The target was translation initiation factor 2 from Oceanobacillus, possibly a single domain of it.

Target sequence: MTNNNFNSSGVTEEDIAIARSLKLGLIAGLLTTVGDAIATYAAGVAIEESIQANIVQNTKTKQQDERLNRIERNLELIQQQLAERRDESK

Starting binder sequence: SEEEEEAAEFFEEILEVLREFLDYLERRYRRYMEYLKRKRKKGGKKKVKELEAALEALYNRAARLQGRISAAEGKLSFLIFQIERASSSR

The predicted pose of the binder on its target:
């Protein structure tokens, strides 16, 4: 009972030390949190860039496939023409 | 004191901005997950695996950020309580 009353003043050295520690911890925590938010934003930007690069590459691949299909059709037509000439010579 | 009250308001504003950033991250993560689901259907195993790892890392960073924000909010609430208690005891 009596020992508990020695800390009834509301502001003691323990209370001052706790309040200072709390303030310092809050400042340090907020600085760390802001730094982590920036790093997290950077990670999100990297993902966005990767997705956009993949979209561009898929478009180029589709265009290449269409070009190859046209080449294949032209080769088939040439092979047909050569086969027809061989038949005509007999 | 006025200085402590002004600092608390400033910290509250920082935490509000960080909460808005978390909302932004959640929306962006949802968009990236929808993109990933579409890419899984088409196959492209290596690039899908890389994107999955990046999204997992982003999720873990966002979860850590949320924890830091919540911890800072708790510390700030306790600081505000100490400020109000000191004011009432005078």
């Amino acid at each position: 009972m009596t020992n508990n009353n020695f800390n009834s003043s509301g502001v003691t050295e323990e209370d001052i030390a706790i309040a200072r520690s709390l303030k310092l911890g809050l400042i340090a925590g907020l600085l760390t949190t802001v730094g982590d938010a920036i790093a997290t934003y950077a990670a999100g930007v990297a993902i966005e860039e990767s997705i956009q690069a993949n979209i561009v590459q898929n478009t180029k691949t589709k265009q290449q496939d269409e070009r190859l299909n046209r080449i294949e059709r032209n080769l088939e037509l040439i092979q047909q023409q050569l086969a027809e000439r061989r038949d005509e010579s007999k | 004191s006025e200085e402590e009250e002004e600092a608390a308001e400033f910290f509250e504003e920082i935490l509000e901005v960080l909460r808005e950033f978390l909302d932004y991250l959640e929306r962006r993560y949802r968009r990236y997950m929808e993109y990933l689901k579409r890419k899984r259907k088409k196959g492209g195993k290596k690039k899908v695996k890389e994107l999955e790892a990046a999204l997992e890392a982003l999720y873990n960073r966002a979860a850590r950020l949320q924890g830091r924000i919540s911890a800072a909010e708790g510390k700030l609430s306790f600081l505000i309580f100490q400020i109000e208690r000191a004011s009432s005891s005078r």

All structures and outcomes below were predicted computationally, and none has been tested by experiment.

Mutant 1 carried R28H and L51I. Binder Arg28, on helix 1, had grazed target Glu48, and binder Leu51, on helix 2, had grazed target Ile47 and Ile51. The prediction was a probable loss in affinity relative to the starting design, which remained the reference (the best design so far). The mutant could not be placed reliably on the target, a result that such light contacts did not explain.

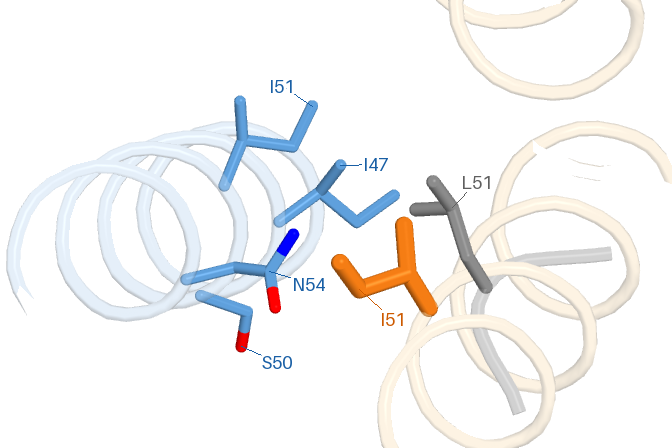
L51I is shown with the old side chain in gray, the new one in orange, and target Ile47, Ser50, Ile51 and Asn54 in blue. Here and below, any dashes link polar atoms that lie close in one sampled model; only those that persist from model to model count as bonds in the text.

Mutant 2 combined I14F and L65E. Binder Ile14 had brushed target Leu30 and Val34, while binder Leu65 had rested on target Thr33 and Ala37. This form was predicted to grip the target less tightly. No dependable binding mode emerged, possibly because the glutamate brought negative charge close to target Asp36.

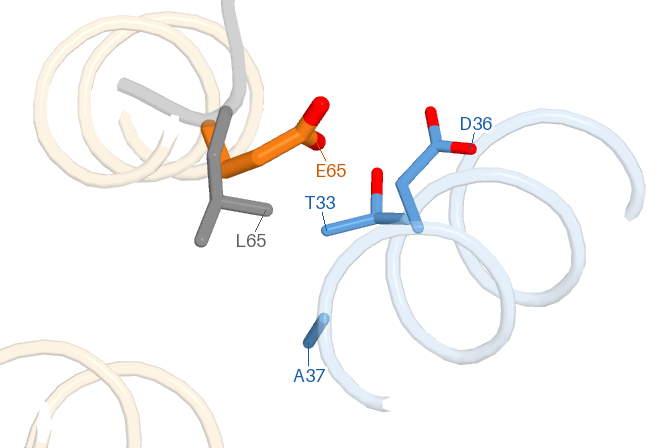
L65E is shown with target Thr33, Asp36 and Ala37.

Mutant 3 introduced Y32L, R61V and L65M. Besides Leu65, it replaced binder Tyr32, which had contacted target Ile47 and Ile51 and hydrogen-bonded to Glu48 and the Gly44 backbone, and binder Arg61, which had salt-bridged target Asp36 and touched Thr40. The set was predicted to fall far below the reference. Its placement was uncertain, perhaps because leucine and valine side chains cannot supply those polar bonds.

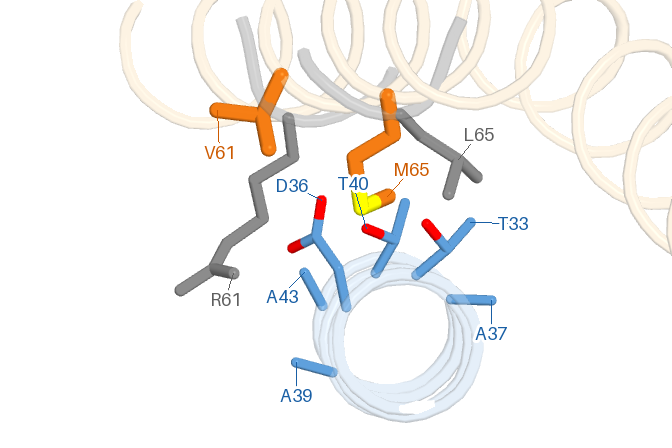
L65M and R61V are overlaid on the earlier design's pose, with target Thr33, Asp36, Ala37, Ala39, Thr40 and Ala43.

Mutant 4 carried F21E, Y35N and I69A. Binder Phe21 had covered target Ala37, Thr40 and Tyr41. Binder Tyr35 had contacted target Ile51 and hydrogen-bonded to Asn54, and binder Ile69 had skimmed target Thr33. The computed result suggested a large loss in affinity. No reliable complex emerged, plausibly because three bulky side chains shrank and one became charged.

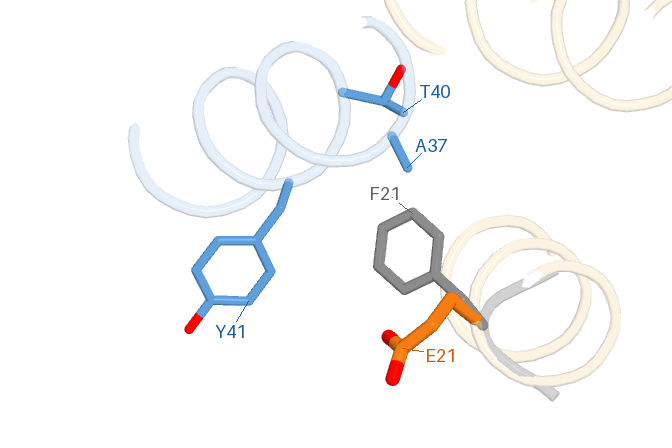
F21E is overlaid on the earlier design's pose, with target Ala37, Thr40 and Tyr41.

Mutant 5 combined F21L, L55F and R61K, altering binder Phe21 and Arg61 together with Leu55, which had leaned on target Ile47. This form was expected to hold the target far less tightly. Its orientation was unresolved although hydrophobicity and charge were conserved, suggesting that side-chain shape mattered at one or more of these sites.

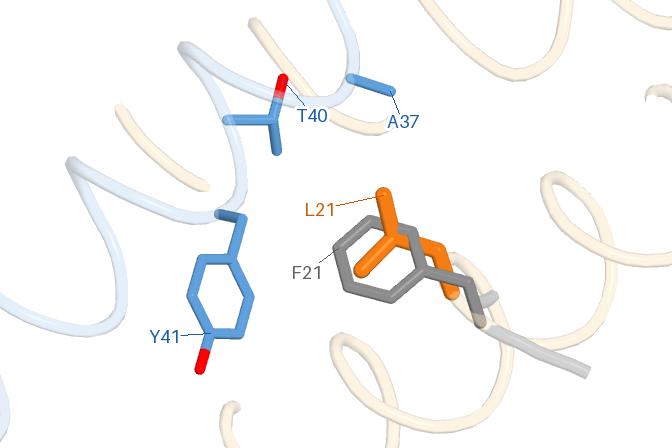
F21L is shown with target Ala37, Thr40 and Tyr41.

Mutant 6 introduced K39E and Q82A. Binder Lys39 had grazed target Asn54 and Asn58, and binder Gln82 had no consistent partner. The pair was predicted to outperform the starting design and became the reference. Contacts at both positions were unchanged and did not explain the gain.

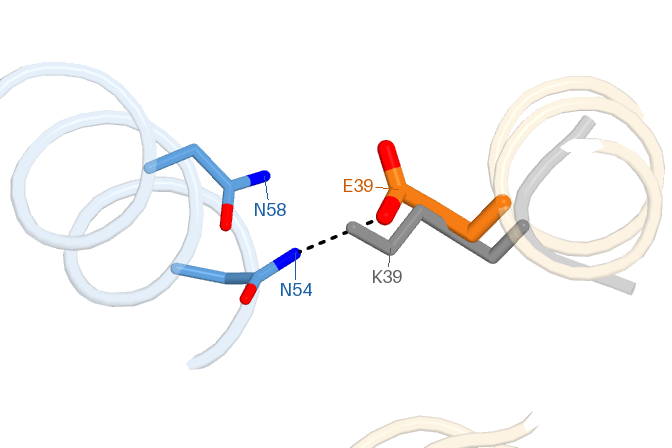
K39E is shown with target Asn54 and Asn58.

Mutant 7 carried L51F and L55D. Both binder leucines had touched target Ile47, the first only lightly. A large loss in affinity was predicted. The binder found no well-defined position, perhaps because aspartate is costly to bury against isoleucine.

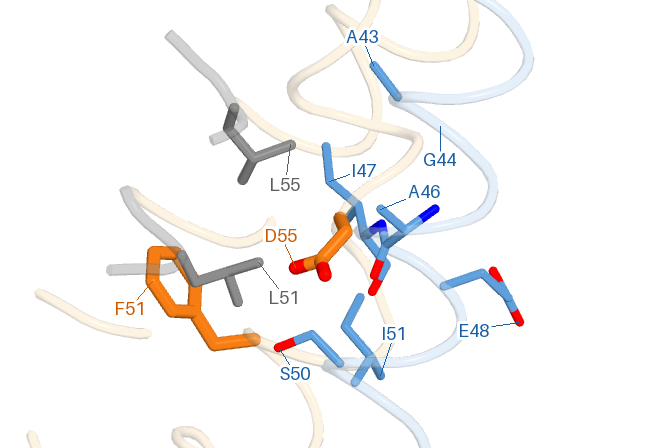
L51F and L55D are overlaid on the earlier design's pose, with target Ala43, Gly44, Ala46, Ile47, Glu48, Ser50 and Ile51.

Mutant 8 combined A7E, K45S and A72D. Binder Ala7 and loop residue Lys45 had made no lasting contact, and Ala72 had just reached target Leu26 and Leu30. This form was predicted to grip more tightly and became the reference. Binder Glu7 formed a salt bridge with target Lys23, while binder Asp72 lay against target Gly29 and Leu30 and hydrogen-bonded to Thr33. Either new polar bond could have contributed, but neither was tested alone.

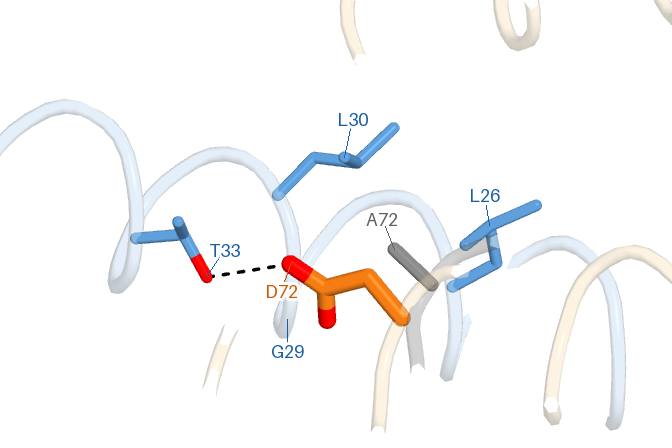
A72D is shown with target Leu26, Gly29, Leu30 and Thr33.

Mutant 9 introduced S89N and R90S at the binder's C-terminus, where Arg90 had no steady partner and Ser89 had brushed target Thr12 and Asp15. The pair roughly matched the reference in prediction and was not retained. Neither new residue engaged the target, which probably explained the indifference.

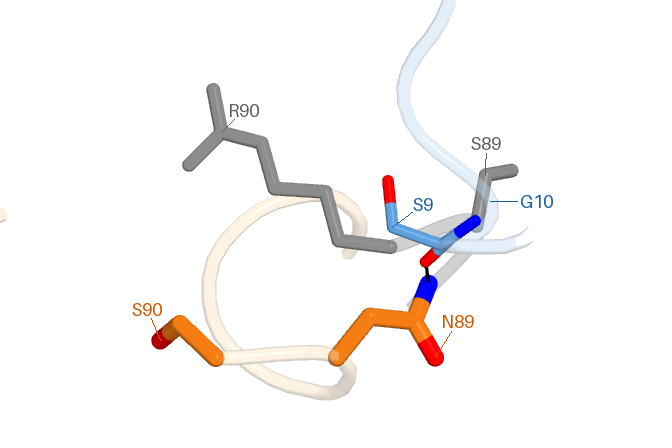
S89N and R90S are shown with target Ser9 and Gly10, with the old binder overlaid on the new pose.

Mutant 10 carried E7V, L58N and S89D. Binder Glu7 had paired with target Lys23, binder Leu58 had contacted target Ile47, and binder Ser89 was peripheral. The prediction pointed to lower affinity. Binder Val7 and Asp89 made no stable contact, while Asn58 still touched target Ile47 and hydrogen-bonded to the Thr40 backbone. Binder Tyr32 lost its contact with target Ile47 and its hydrogen bond to Glu48. These losses and the missing salt bridge may have outweighed the new bond.

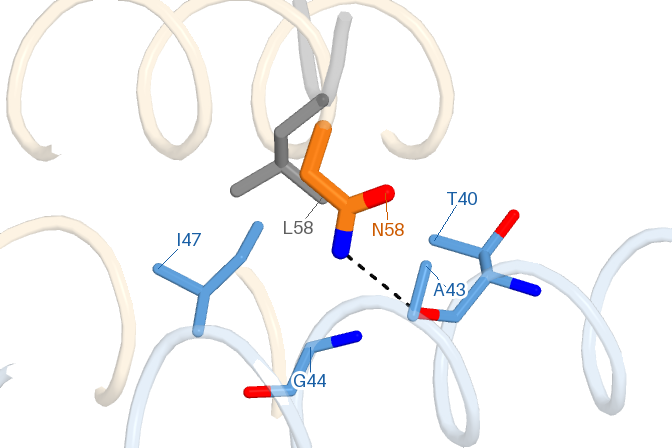
L58N is shown with target Thr40, Ala43, Gly44 and Ile47.

Mutant 11 combined F11L and R28V. In the reference, binder Phe11 spanned target Lys23, Leu26, Ile27 and Leu30, and binder Arg28 salt-bridged target Glu48. The modelled grip of this form was weaker. Binder Leu11 reached only the two target leucines, and Val28 lost the salt bridge, so either mutation could have been responsible.

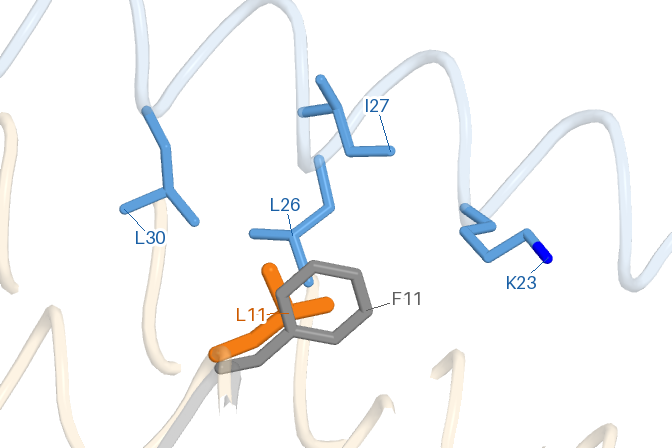
F11L is shown with target Lys23, Leu26, Ile27 and Leu30.

Mutant 12 introduced F11P, D72E and F78M. It replaced the same Phe11 ring, the binder aspartate bonded to target Thr33, and binder Phe78, which had rested on target Leu22. The set was predicted to stand about level with the reference and was not kept. Binder Pro11 touched only target Leu26 and Leu30, and binder Met78 stayed on target Leu22. Binder Glu72 lost the hydrogen bond but reached target Leu26. New packing there and elsewhere may have offset the missing ring.

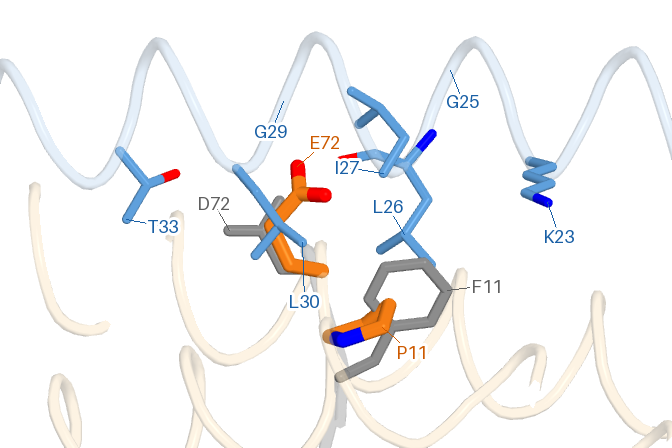
D72E and F11P are shown with target Lys23, Gly25, Leu26, Ile27, Gly29, Leu30 and Thr33.

Mutant 13 carried F11T, Y35F and D72T, again changing binder Phe11 and Asp72, along with Tyr35, which lay against target Ile51. Predicted affinity dropped sharply. Binder Thr11 kept only target Leu26 and Leu30, binder Phe35 contacted target Ile51, Asn54 and Ile55, and binder Thr72 kept target Leu30 and the Thr33 bond but lost Gly29. Because proline had been tolerated with the same contacts at position 11, reduced packing there did not fully explain the result. Threonine's polarity may have played a part.

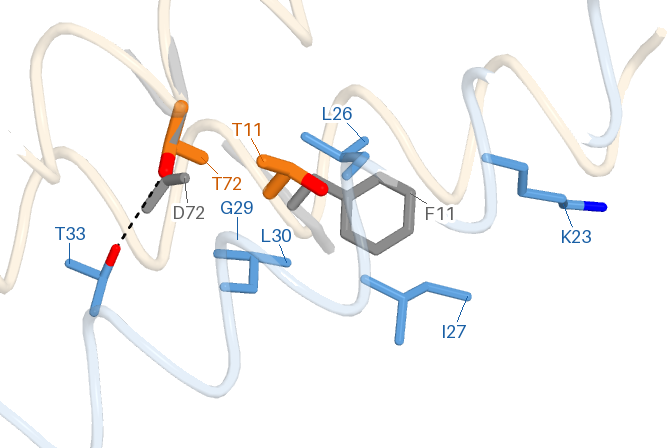
D72T and F11T are shown with target Lys23, Leu26, Ile27, Gly29, Leu30 and Thr33.

Mutant 14 combined A86H and S89D, at binder positions that had both grazed target Asp15. This form was expected to grip about as tightly as the reference, which stood. Neither new residue held a contact, and although binder Arg85 gained a salt bridge to target Asp15, such a peripheral pairing may have been worth little.

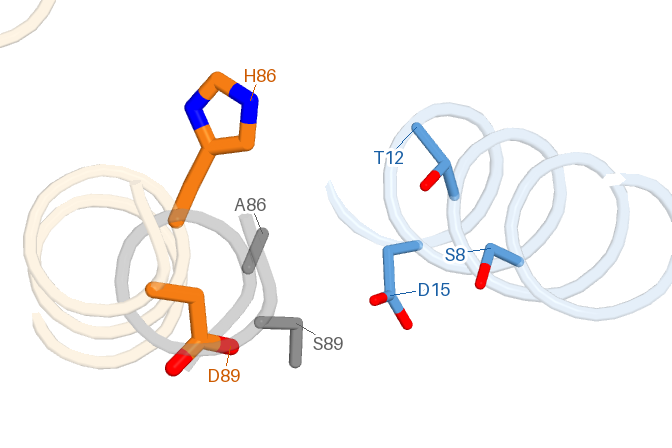
S89D and A86H are shown with target Ser8, Thr12 and Asp15.

Mutant 15 introduced L55A and L58F, replacing two binder leucines that had pressed on target Ile47. The pair was predicted to roughly equal the reference and was not adopted. Binder Ala55 scarcely reached the target, whereas Phe58 spread across target Thr40, Ala43, Gly44 and Ile47. The larger residue may have compensated for the smaller.

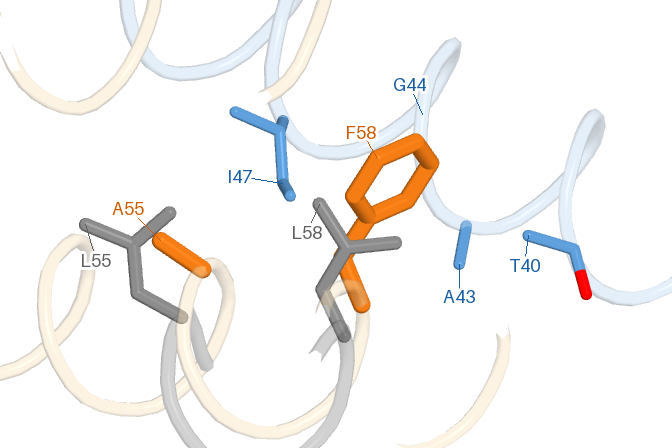
L58F and L55A are shown with target Thr40, Ala43, Gly44 and Ile47.

Mutant 16 carried E7M and F21N. Binder Glu7 had paired with target Lys23, and binder Phe21 had lain against target Ala37 and Tyr41. The computed outcome was probably a large loss in affinity. Neither replacement made steady contact. Binder Glu4 took over the salt bridge to target Lys23, which made the lost ring the likelier cause, although it was not isolated.

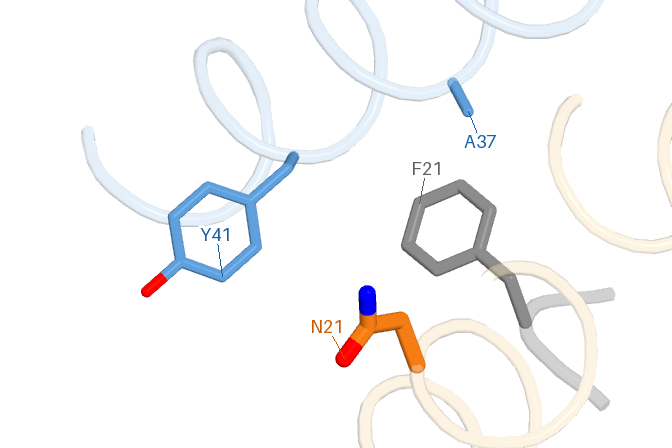
F21N is shown with target Ala37 and Tyr41.

Mutant 17 combined R64T and S89K. Binder Arg64 had salt-bridged target Asp36, and binder Ser89 had skimmed target Thr12 and Asp15. This form was predicted to hold about as tightly and was not carried forward. Binder Thr64 hardly reached target Asp36, while binder Lys89 contacted target Val11 and salt-bridged Asp15. The two bridges may have cancelled, or both may have mattered little.

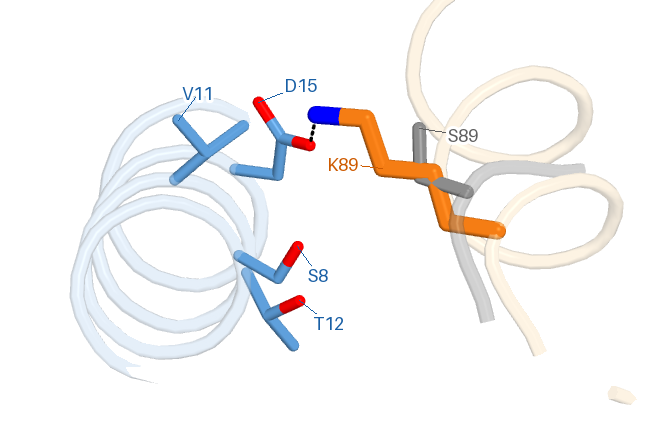
S89K is shown with target Ser8, Val11, Thr12 and Asp15.

Mutant 18 introduced A62I and A86I, replacing binder alanines that had lightly touched target Thr40 and Asp15, respectively. The pair was predicted to outperform the reference and replaced it. Binder Ile62 still only grazed target Thr40, but binder Ile86 settled against target Asp15, and binder Tyr32 regained its hydrogen bond to the target Gly44 backbone. The added bulk may have seated the helices better, though neither mutation could be credited alone.

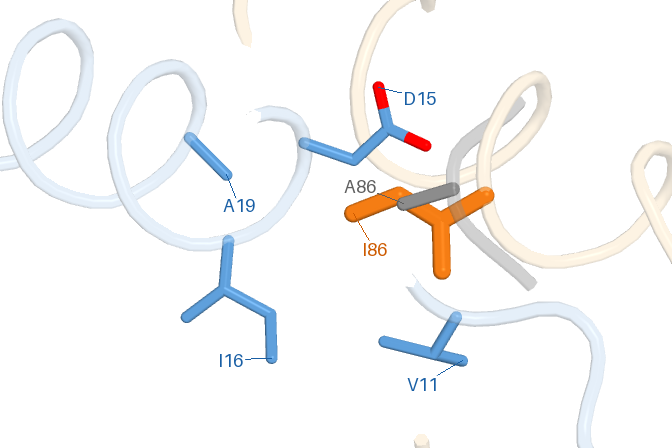
A86I is shown with target Val11, Asp15, Ile16 and Ala19.

Mutant 19 carried F78L and S89V. Binder Phe78 had contacted target Leu22, and binder Ser89 had brushed target Gly10 and Val11. The prediction suggested no real difference in affinity, and the reference was kept. Binder Leu78 preserved the contact with target Leu22, which apparently needed no ring, and binder Val89 met target Ser9 and Val11 without evident benefit.

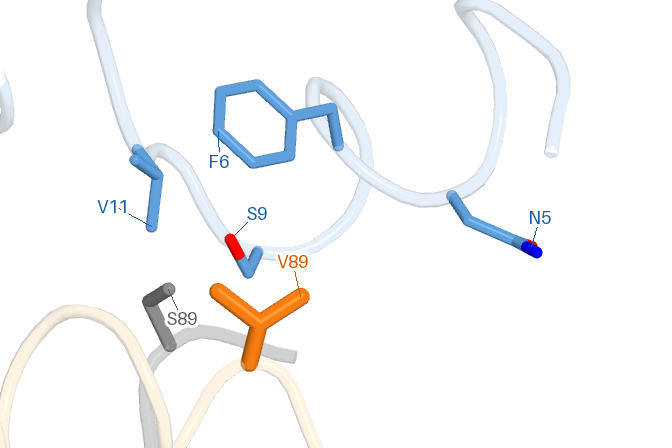
S89V is shown with target Asn5, Phe6, Ser9 and Val11, with the old binder overlaid on the new pose.

The best design overall was mutant 18, which had accumulated A7E, K39E, K45S, A62I, A72D, Q82A and A86I. It was predicted to be far better than the starting design, and its interface was modelled with confidence.

Final binder sequence: SEEEEEEAEFFEEILEVLREFLDYLERRYRRYMEYLKRERKKGGSKKVKELEAALEALYNRIARLQGRISADEGKLSFLIFAIERISSSR

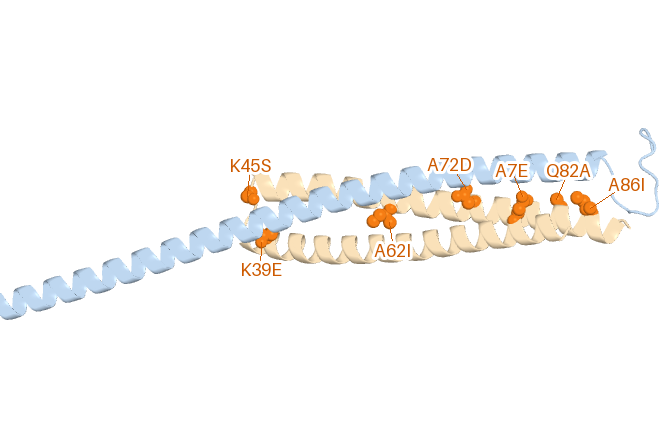
The final complex is shown with the target in pale blue, the binder in pale orange, and side chains that differ from the start as orange spheres.

Overall, the predictions favored two binder helices laying nonpolar side chains along the target's helical surface from Leu22 to Ile55. Binder Phe11, Ile14, Leu15, Leu76, Phe78 and Leu79 covered the target's leucine-rich stretch, binder Phe21 and Leu25 met target Tyr41, and binder Leu55 and Leu58 met target Ile47. The favored polar pairings joined binder Glu7 to target Lys23, binder Asp72 to target Thr33, binder Arg61 and Arg68 to target Asp36, and binder Tyr32 to target Gly44 and Glu48. Isoleucines at binder positions 62 and 86 were favored as a pair. Position 78 accepted other nonpolar residues, position 89 accepted varied chemistry, and Phe11, Leu55, Arg64 and Asp72 were replaceable in particular combinations.

The predictions disfavored every mutant that replaced binder Phe21, Arg28, Tyr32, Tyr35, Leu51, Arg61 or Leu65, as well as those that removed Glu7 or put a polar side chain at position 11, 55 or 58. Because every mutant carried several mutations, these single-position preferences remained inferences, with the most consistent evidence favoring phenylalanine at position 21 and arginine at position 61.